Q: What surface does the binder cover on this antibiotic biosynthesis monooxygenase from Terriglobia?

Target: MIVLKVDMVVKPGTEEKCREYIHILQENSRQEPGCMLYIGHQSTEDSRKFMFYEQYRDHAALEAHRNAPYFQQYVNAGLDTIMEERSRDLYRAVE

Starting 94-residue minibinder: MRIPSENIFEVLFEVVEALPLSEEEKIGVAKYAAMQLENAKKKEEISAEAFAYFMAFGYIQYFKSIGIKVKNTEALVDYMEKKVKEAAEKVLNR

Computed backbone of the complex, before any changes:
């Protein structure tokens, strides 16, 4: 199991659009046979800050997710057009 | 094993042909799997393991569209990985 944490800051005034993209991405990603968990979050302290918490069975599941049609449409052509900052970090559970 | 984007649909059809399904079911699975692979076709290549997830996803979506919930998706992914690797070896070694 692989955990992906994505932190983002979006452009001022794009917060609602970001929430719309998140809802669509959650709906589609949760149907993937390799996606175990997909939750977007908005910061309670800065409305432009968002965080995704994602779990995939393995690296191939994550590869499939990143190559999905809705990833192109709602990340590459969506979120990427409204974000100012983004970081992606991979984790494994501590056994 | 990596599958070049130019071979994606040839591998897809080879996998589907090997499935223990009726011709109507094969057509449906191929359609849904092809929809999932549309964006991967625009990349340079994809791993056989990721391809298996797309095949499993297309299979699940087809059967959902006709009212059937596929269970034990982990076993389905493992089965598809085996079939994808077999198909890719045939296609890429010709």
């Amino acid at each position: 199991m692989i955990v992906l944490k994505v932190d983002m800051v979006v452009k001022p005034g794009t917060e609602e659009k970001c929430r719309e993209y998140i809802h669509i991405l959650q709906e589609n990603s949760r149907q993937e046979p390799g996606c175990m968990l997909y939750i977007g979050h908005q910061s309670t302290e800065d409305s432009r800050k968002f965080m995704f918490y994602e779990q995939y069975r393995d690296h191939a599941a994550l590869e499939a997710h990143r190559n999905a049609p809705y990833f192109q449409q709602y990340v590459n052509a969506g979120l990427d057009t409204i974000m100012e900052e983004r970081s992606r970090d991979l984790y494994r559970a501590v056994e | 094993m990596r599958i070049p984007s130019e071979n994606i649909f040839e591998v897809l059809f080879e996998v589907v042909e090997a499935l223990p399904l009726s011709e109507e079911e094969k057509i449906g699975v191929a359609k849904y799997a092809a929809m999932q692979l549309e964006n991967a076709k625009k990349k340079e290549e994809i791993s056989a393991e990721a391809f298996a997830y797309f095949m499993a996803f297309g299979y699940i979506q087809y059967f959902k569209s006709i009212g059937i919930k596929v269970k034990n998706t982990e076993a389905l992914v493992d089965y598809m990985e085996k079939k994808v690797k077999e198909a890719a070896e045939k296609v890429l070694n010709r």

A: It covers the target's helical stretch from Ala60 to Gln72, the nearby Arg57 and Asp58, and a patch from Gln31 to Gly34. All structures and binding outcomes here are predictions, with no measurements behind them.

Q: Each step changes the reference, the best binder so far. How does p.Glu17Lys+p.Gln36Ser+p.Lys41Ser+p.Phe54Tyr fare?

A: Far worse, by prediction. In helix 3, Tyr54 adds a hydrogen bond to the target's Ala64 backbone but loses Phe54's contact with the target's Ala68. A hydroxyl may suit this small nonpolar patch poorly, though the other changes, which make little or no contact, could also be responsible.

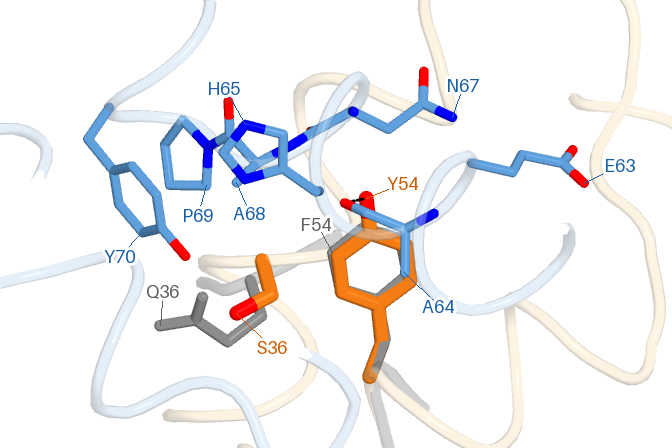
Positions 54 and 36 in p.Phe54Tyr+p.Gln36Ser near the target's Ala64, Asn67 and Pro69, with old side chains gray, new ones orange and target residues blue. Each close-up shows one of several predicted models, with close polar atoms joined by dashes; some don't hold up in repeat predictions, and the text doesn't count them.

Q: Does p.Phe54Leu alone improve binding?

A: Yes, predicted binding goes up, and this becomes the reference. Phe54 lay against the target's Ala64, Asn67 and Ala68, while leucine keeps only Ala64. The binder's Lys43 gains hydrogen bonds to the target's Arg66 backbone and Asn67, although its Asn39 and Thr73 lose hydrogen bonds. The smaller side chain may let the surfaces settle together better.

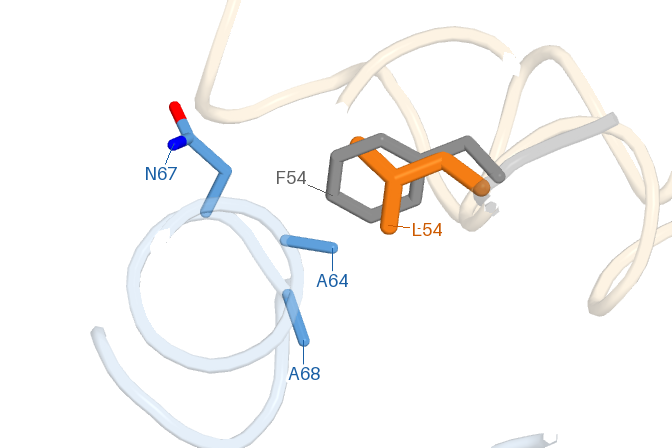
The p.Phe54Leu change beside the target's Ala64, Asn67 and Ala68.

Q: Is p.Arg2Tyr+p.Tyr53Trp+p.Phe57Val+p.Val77Leu a gain in affinity?

A: No, predicted affinity falls sharply, and the binder cannot be placed reliably. The original residues all meet the target: Arg2 pairs with its Glu63, Tyr53 hydrogen-bonds to its Asp58, and Tyr53, Phe57 and Val77 surround its Pro33. No single change can be blamed.

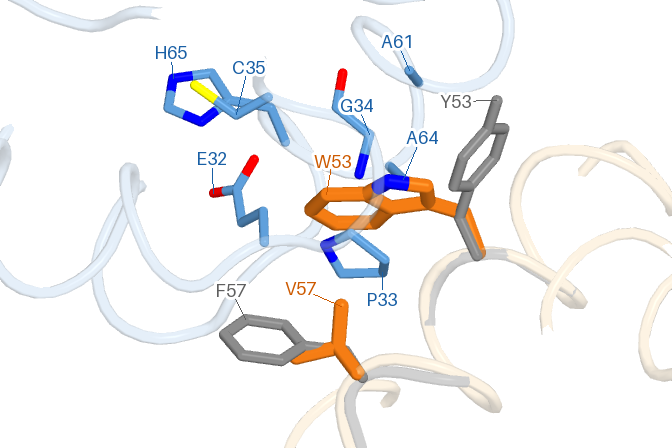
The p.Tyr53Trp+p.Phe57Val changes, overlaid on the earlier pose, near the target's Pro33, Gly34 and Ala61.

Q: Keep or toss p.Lys64Arg?

A: Either, as predicted binding is about the same, so the reference stays. Both long, positive side chains reach from helix 3 to hydrogen-bond with the target's Gln31.

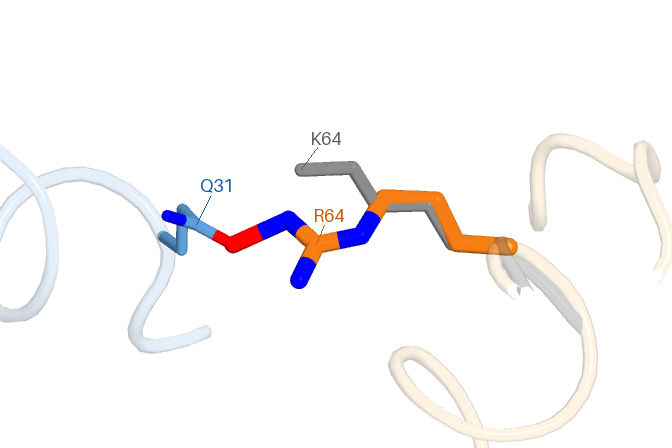
The p.Lys64Arg change beside the target's Gln31.

Q: Does p.Lys82Glu hold the target more tightly?

A: Seemingly not; its modelled grip stays similar, and it is left out. The charge reversal sits in helix 4, where neither residue makes lasting target contact.

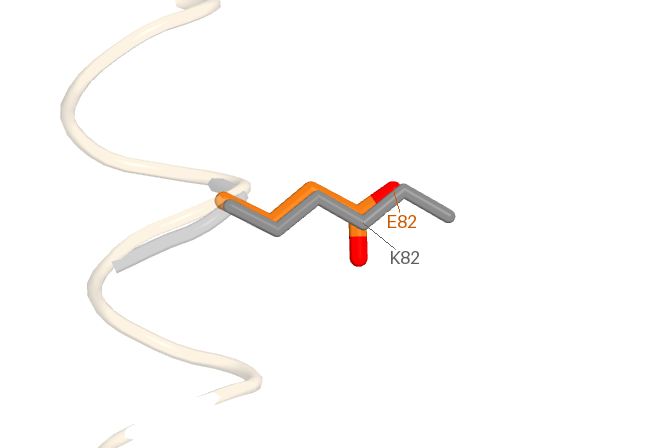
The p.Lys82Glu change, with no target residue close enough to draw.

Q: How does p.Arg2Ile+p.Ile46Val compare with the reference?

A: It is predicted to fare far worse. Ile2, in the first strand, cannot form arginine's salt bridge with the target's Glu63. In the second strand, the shorter Val46 gives up contact with the target's Asn67 and only grazes Glu63. Either loss could matter.

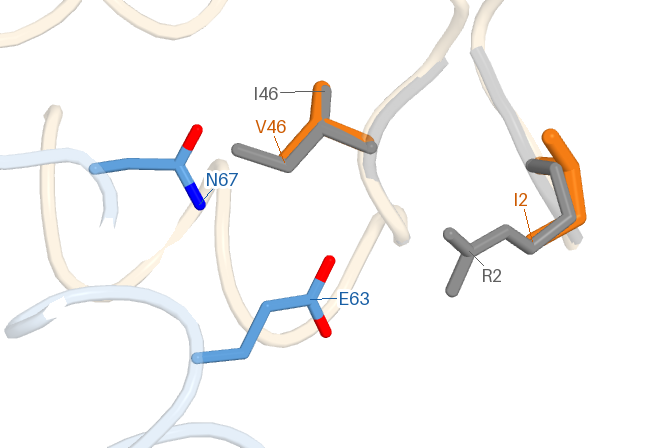
The p.Arg2Ile+p.Ile46Val changes near the target's Glu63 and Asn67.

Q: Does p.Leu54Phe+p.Phe57Ile make it bind better?

A: No, predicted binding is far worse, with no dependable placement. Phe57 had covered the target's Gln31, Glu32, Pro33 and Tyr70, and a branched isoleucine probably cannot replace that flat ring. The starting binder docks with Phe54, which points to Ile57 or the combination.

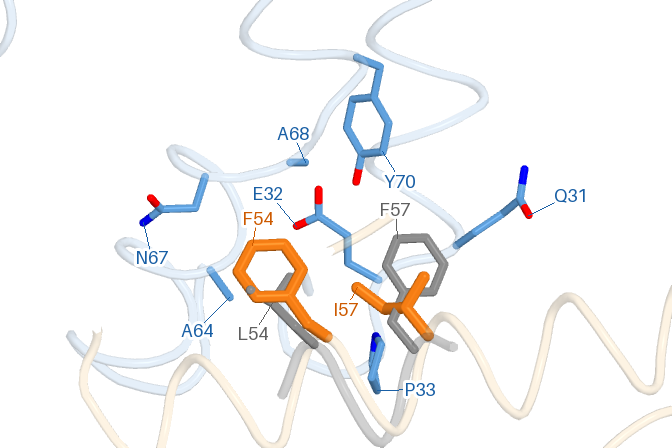
The p.Leu54Phe+p.Phe57Ile changes near the target's Pro33, Ala64 and Tyr70.

Q: Does p.Ile8Met+p.Lys64Arg raise affinity?

A: Yes, predicted affinity improves, and both are carried forward. Arg64 keeps the hydrogen bond to the target's Gln31, and the binder's Ile46 gains contact with the target's Glu63. Since Arg64 alone was neutral, Met8 or the pairing seems responsible. Position 8, in helix 1, makes no stable target contact, so any effect is presumably indirect.

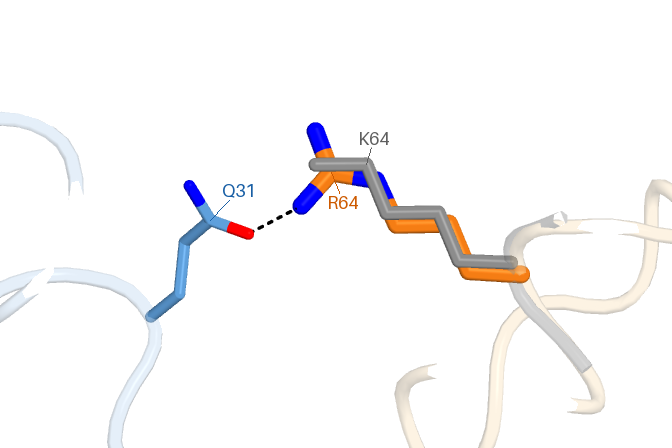
The p.Lys64Arg change with the target's Gln31.

Q: Is p.Glu81Ala one to keep or toss?

A: Toss; predicted binding worsens. Neither residue at this helix 4 position engages the target, so the contacts offer no explanation.

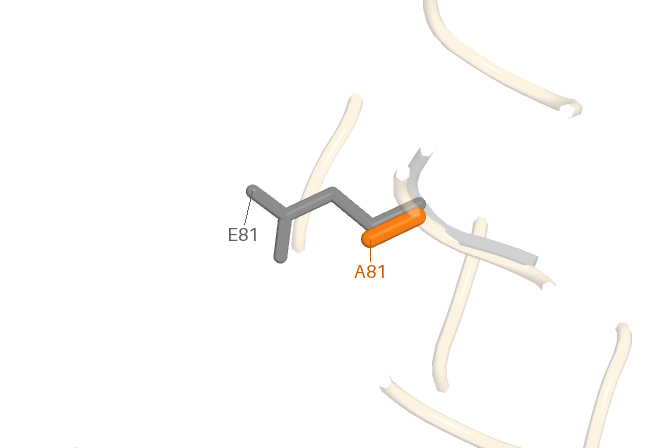
The p.Glu81Ala change, with no target residue in drawing range.

Q: Does p.Asp78Val tighten the grip?

A: Seemingly not; the modelled grip loosens. Neither residue contacts the target consistently, but Glu74, a turn away in the binder's helix 4, stops resting against the target's Arg57. Losing negative charge near that arginine might contribute.

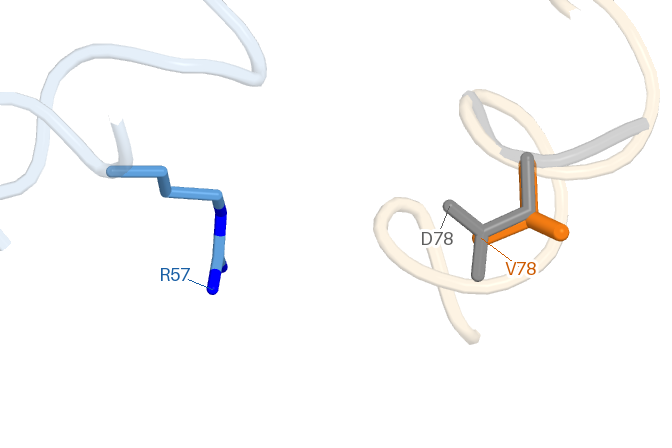
The p.Asp78Val change near the target's Arg57.

Q: How does p.Gln36Met+p.Ser47Lys+p.Ala56Trp+p.Val77Tyr fare?

A: Far worse, by prediction. Met36 and Trp56 make fuller contact with the target's Pro69 and Pro33, respectively. However, Lys47 loses the backbone and side-chain hydrogen bonds that Ser47 made to the target's Glu63, and Tyr77 leaves Pro33. The added bulk apparently fails to compensate, though the effects cannot be separated.

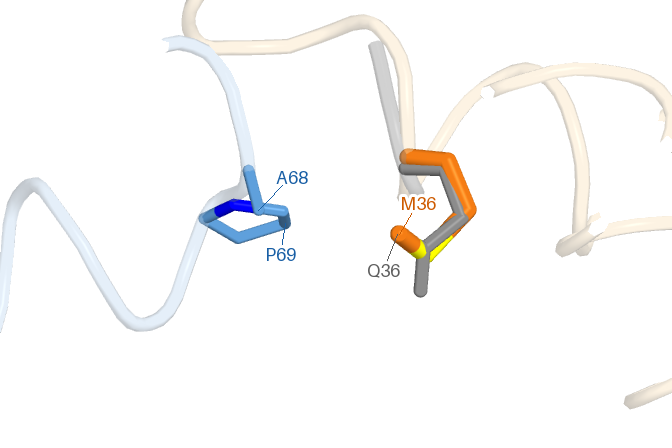
The p.Gln36Met change beside the target's Ala68 and Pro69.

Q: Does binding go up with p.Met35Glu+p.Ala48Ser?

A: No, it is predicted to bind worse. Position 35, in helix 2, only brushes the target's Pro69 either way, and position 48, in helix 3, has no lasting contact. The contacts leave the drop unexplained.

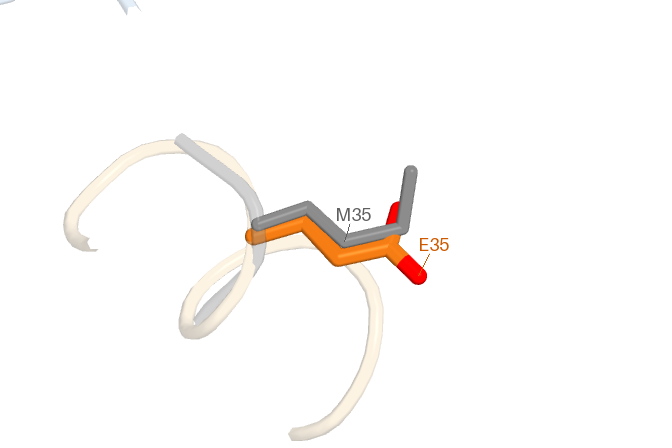
The p.Met35Glu change, with no target residue near enough to show.

Q: Is p.Ala50Tyr a gain-of-affinity change?

A: No, it greatly reduces predicted affinity. Ala50, in helix 3, fits against the target's Glu63 and Ala64. Tyrosine keeps those contacts and hydrogen-bonds to the target's Asn67, but the binder loses Arg2's salt bridge, Asn39's bond to the target's Ala68 backbone and Ala40's contact with Asn67. The ring probably wedges a close-fitting region apart.

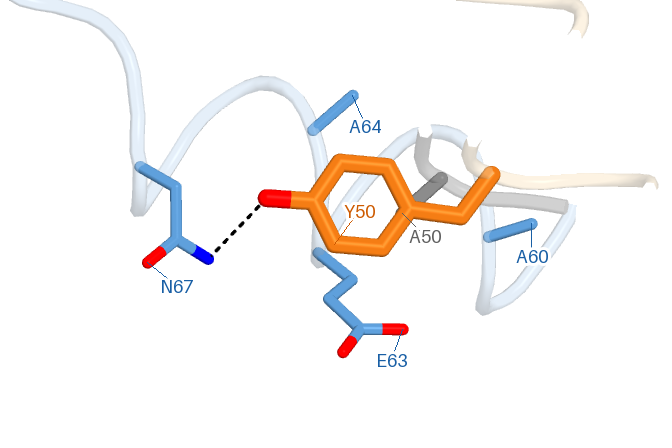
The p.Ala50Tyr change among the target's Ala60, Glu63, Ala64 and Asn67.

Q: Keep or toss p.Glu74Gly+p.Ala75Glu?

A: Either; predicted binding is about equal, and the reference stands. Gly74 loses the salt bridge to the target's Arg57, and Glu75 makes no stable contact. That bridge may be dispensable, or the new negative charge nearby may compensate.

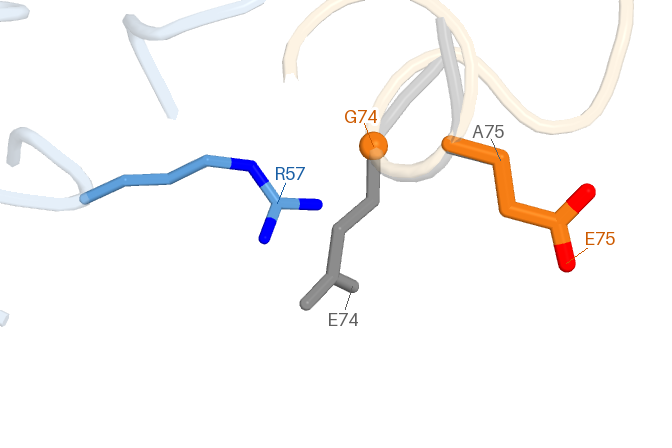
The p.Glu74Gly+p.Ala75Glu changes near the target's Arg57.

Q: Does p.Arg2His+p.Ala56Met+p.Arg64Lys+p.Glu74Leu hold on more tightly?

A: Seemingly not; its predicted grip loosens. Met56 settles against the target's Pro33 and Lys64 still bonds to its Gln31, but His2 and Leu74 forfeit the salt bridges to its Glu63 and Arg57. The previous step tolerated losing Glu74, making Arg2's loss a plausible, unproven cause.

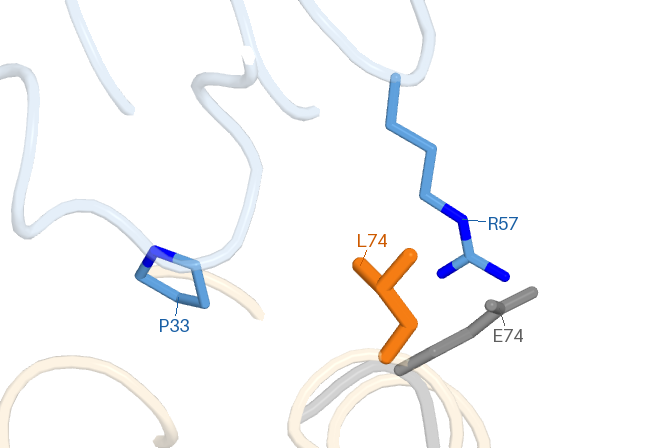
The p.Glu74Leu change near the target's Pro33 and Arg57.

Q: How does p.Leu12Met+p.Met35Glu+p.Lys41Val+p.Ile66Lys compare with the reference?

A: It is predicted to fare better and becomes the reference. Glu35 still just grazes the target's Pro69, and the others, spread over helices 1 to 3, make no sustained target contact. The contacts do not explain the gain, and Glu35 also appeared in a weaker variant, so no single change earns the credit.

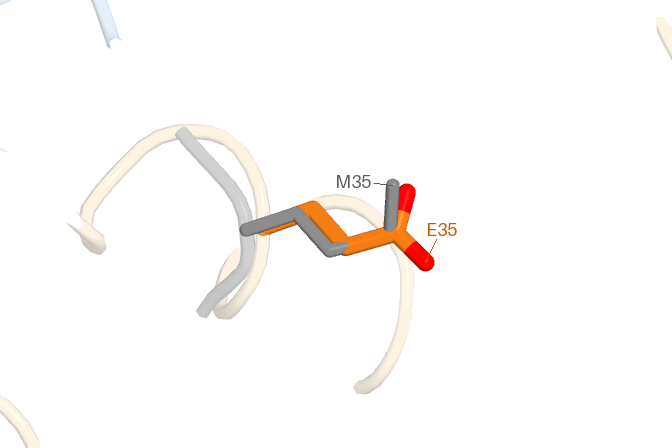
The p.Met35Glu change, without any target residue close enough to appear.

Q: Does p.Asn39Leu improve binding?

A: No, predicted binding is worse. From helix 2, Asn39 hydrogen-bonds to the backbone of the target's Asn67 and Ala68. Leucine touches both residues and keeps contact with the target's Gln72, but its side chain cannot hydrogen-bond, probably leaving those backbone groups without a partner.

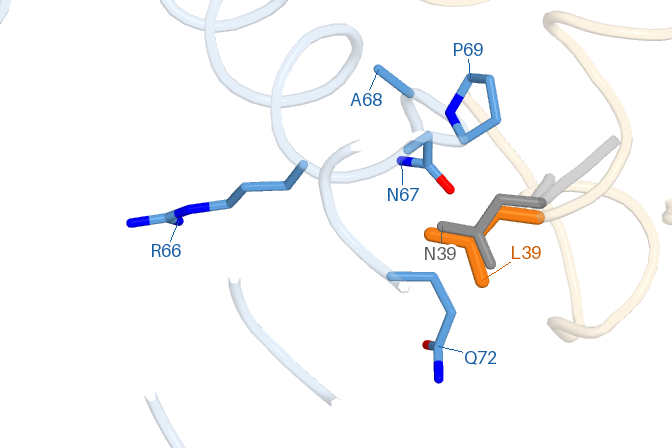
The p.Asn39Leu change beside the target's Asn67, Ala68 and Gln72.

Q: Which design comes out best overall?

A: The one carrying p.Ile8Met+p.Leu12Met+p.Met35Glu+p.Lys41Val+p.Phe54Leu+p.Lys64Arg+p.Ile66Lys. It is predicted to bind far better than the start, with a confidently modelled interface.

Final sequence: MRIPSENMFEVMFEVVEALPLSEEEKIGVAKYAAEQLENAVKKEEISAEAFAYLMAFGYIQYFRSKGIKVKNTEALVDYMEKKVKEAAEKVLNR

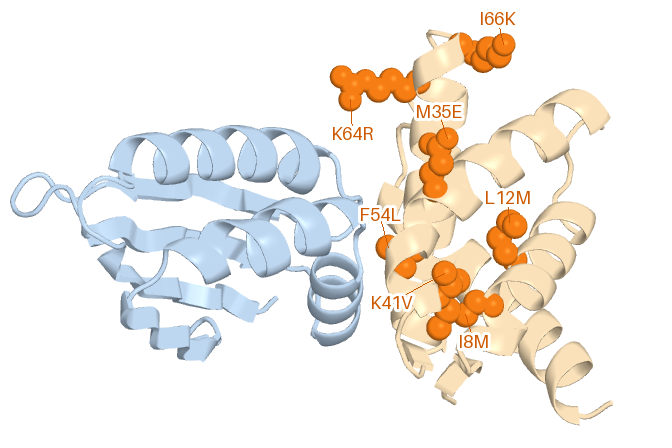
The final complex, with the target pale blue, the binder pale orange and side chains that differ from the start as orange spheres.

Q: What does this target want from a binder?

A: The predictions favor the aromatic Tyr53 and Phe57 over the target's Pro33 patch, flanked by the nonpolar Ile60 and Val77. They favor a positive Arg2 and a small, hydrogen-bonding Ser47 at the target's Glu63, with Ile46 alongside. Those preferences rest on recurring contacts and combined changes.

Single changes give firmer guidance: a small residue at binder position 50, leucine over phenylalanine at 54, and asparagine at 39 to bond with the target's backbone, as the binder's Lys43 also does. Lysine or arginine at 64 serves the target's Gln31, and the acidic Asp78 and Glu81 are worth retaining despite lacking stable contacts. The predictions argue against crowding the target's Glu63 and Ala64, shrinking the ring at binder position 57, or trading well-placed hydrogen bonds for nonpolar bulk.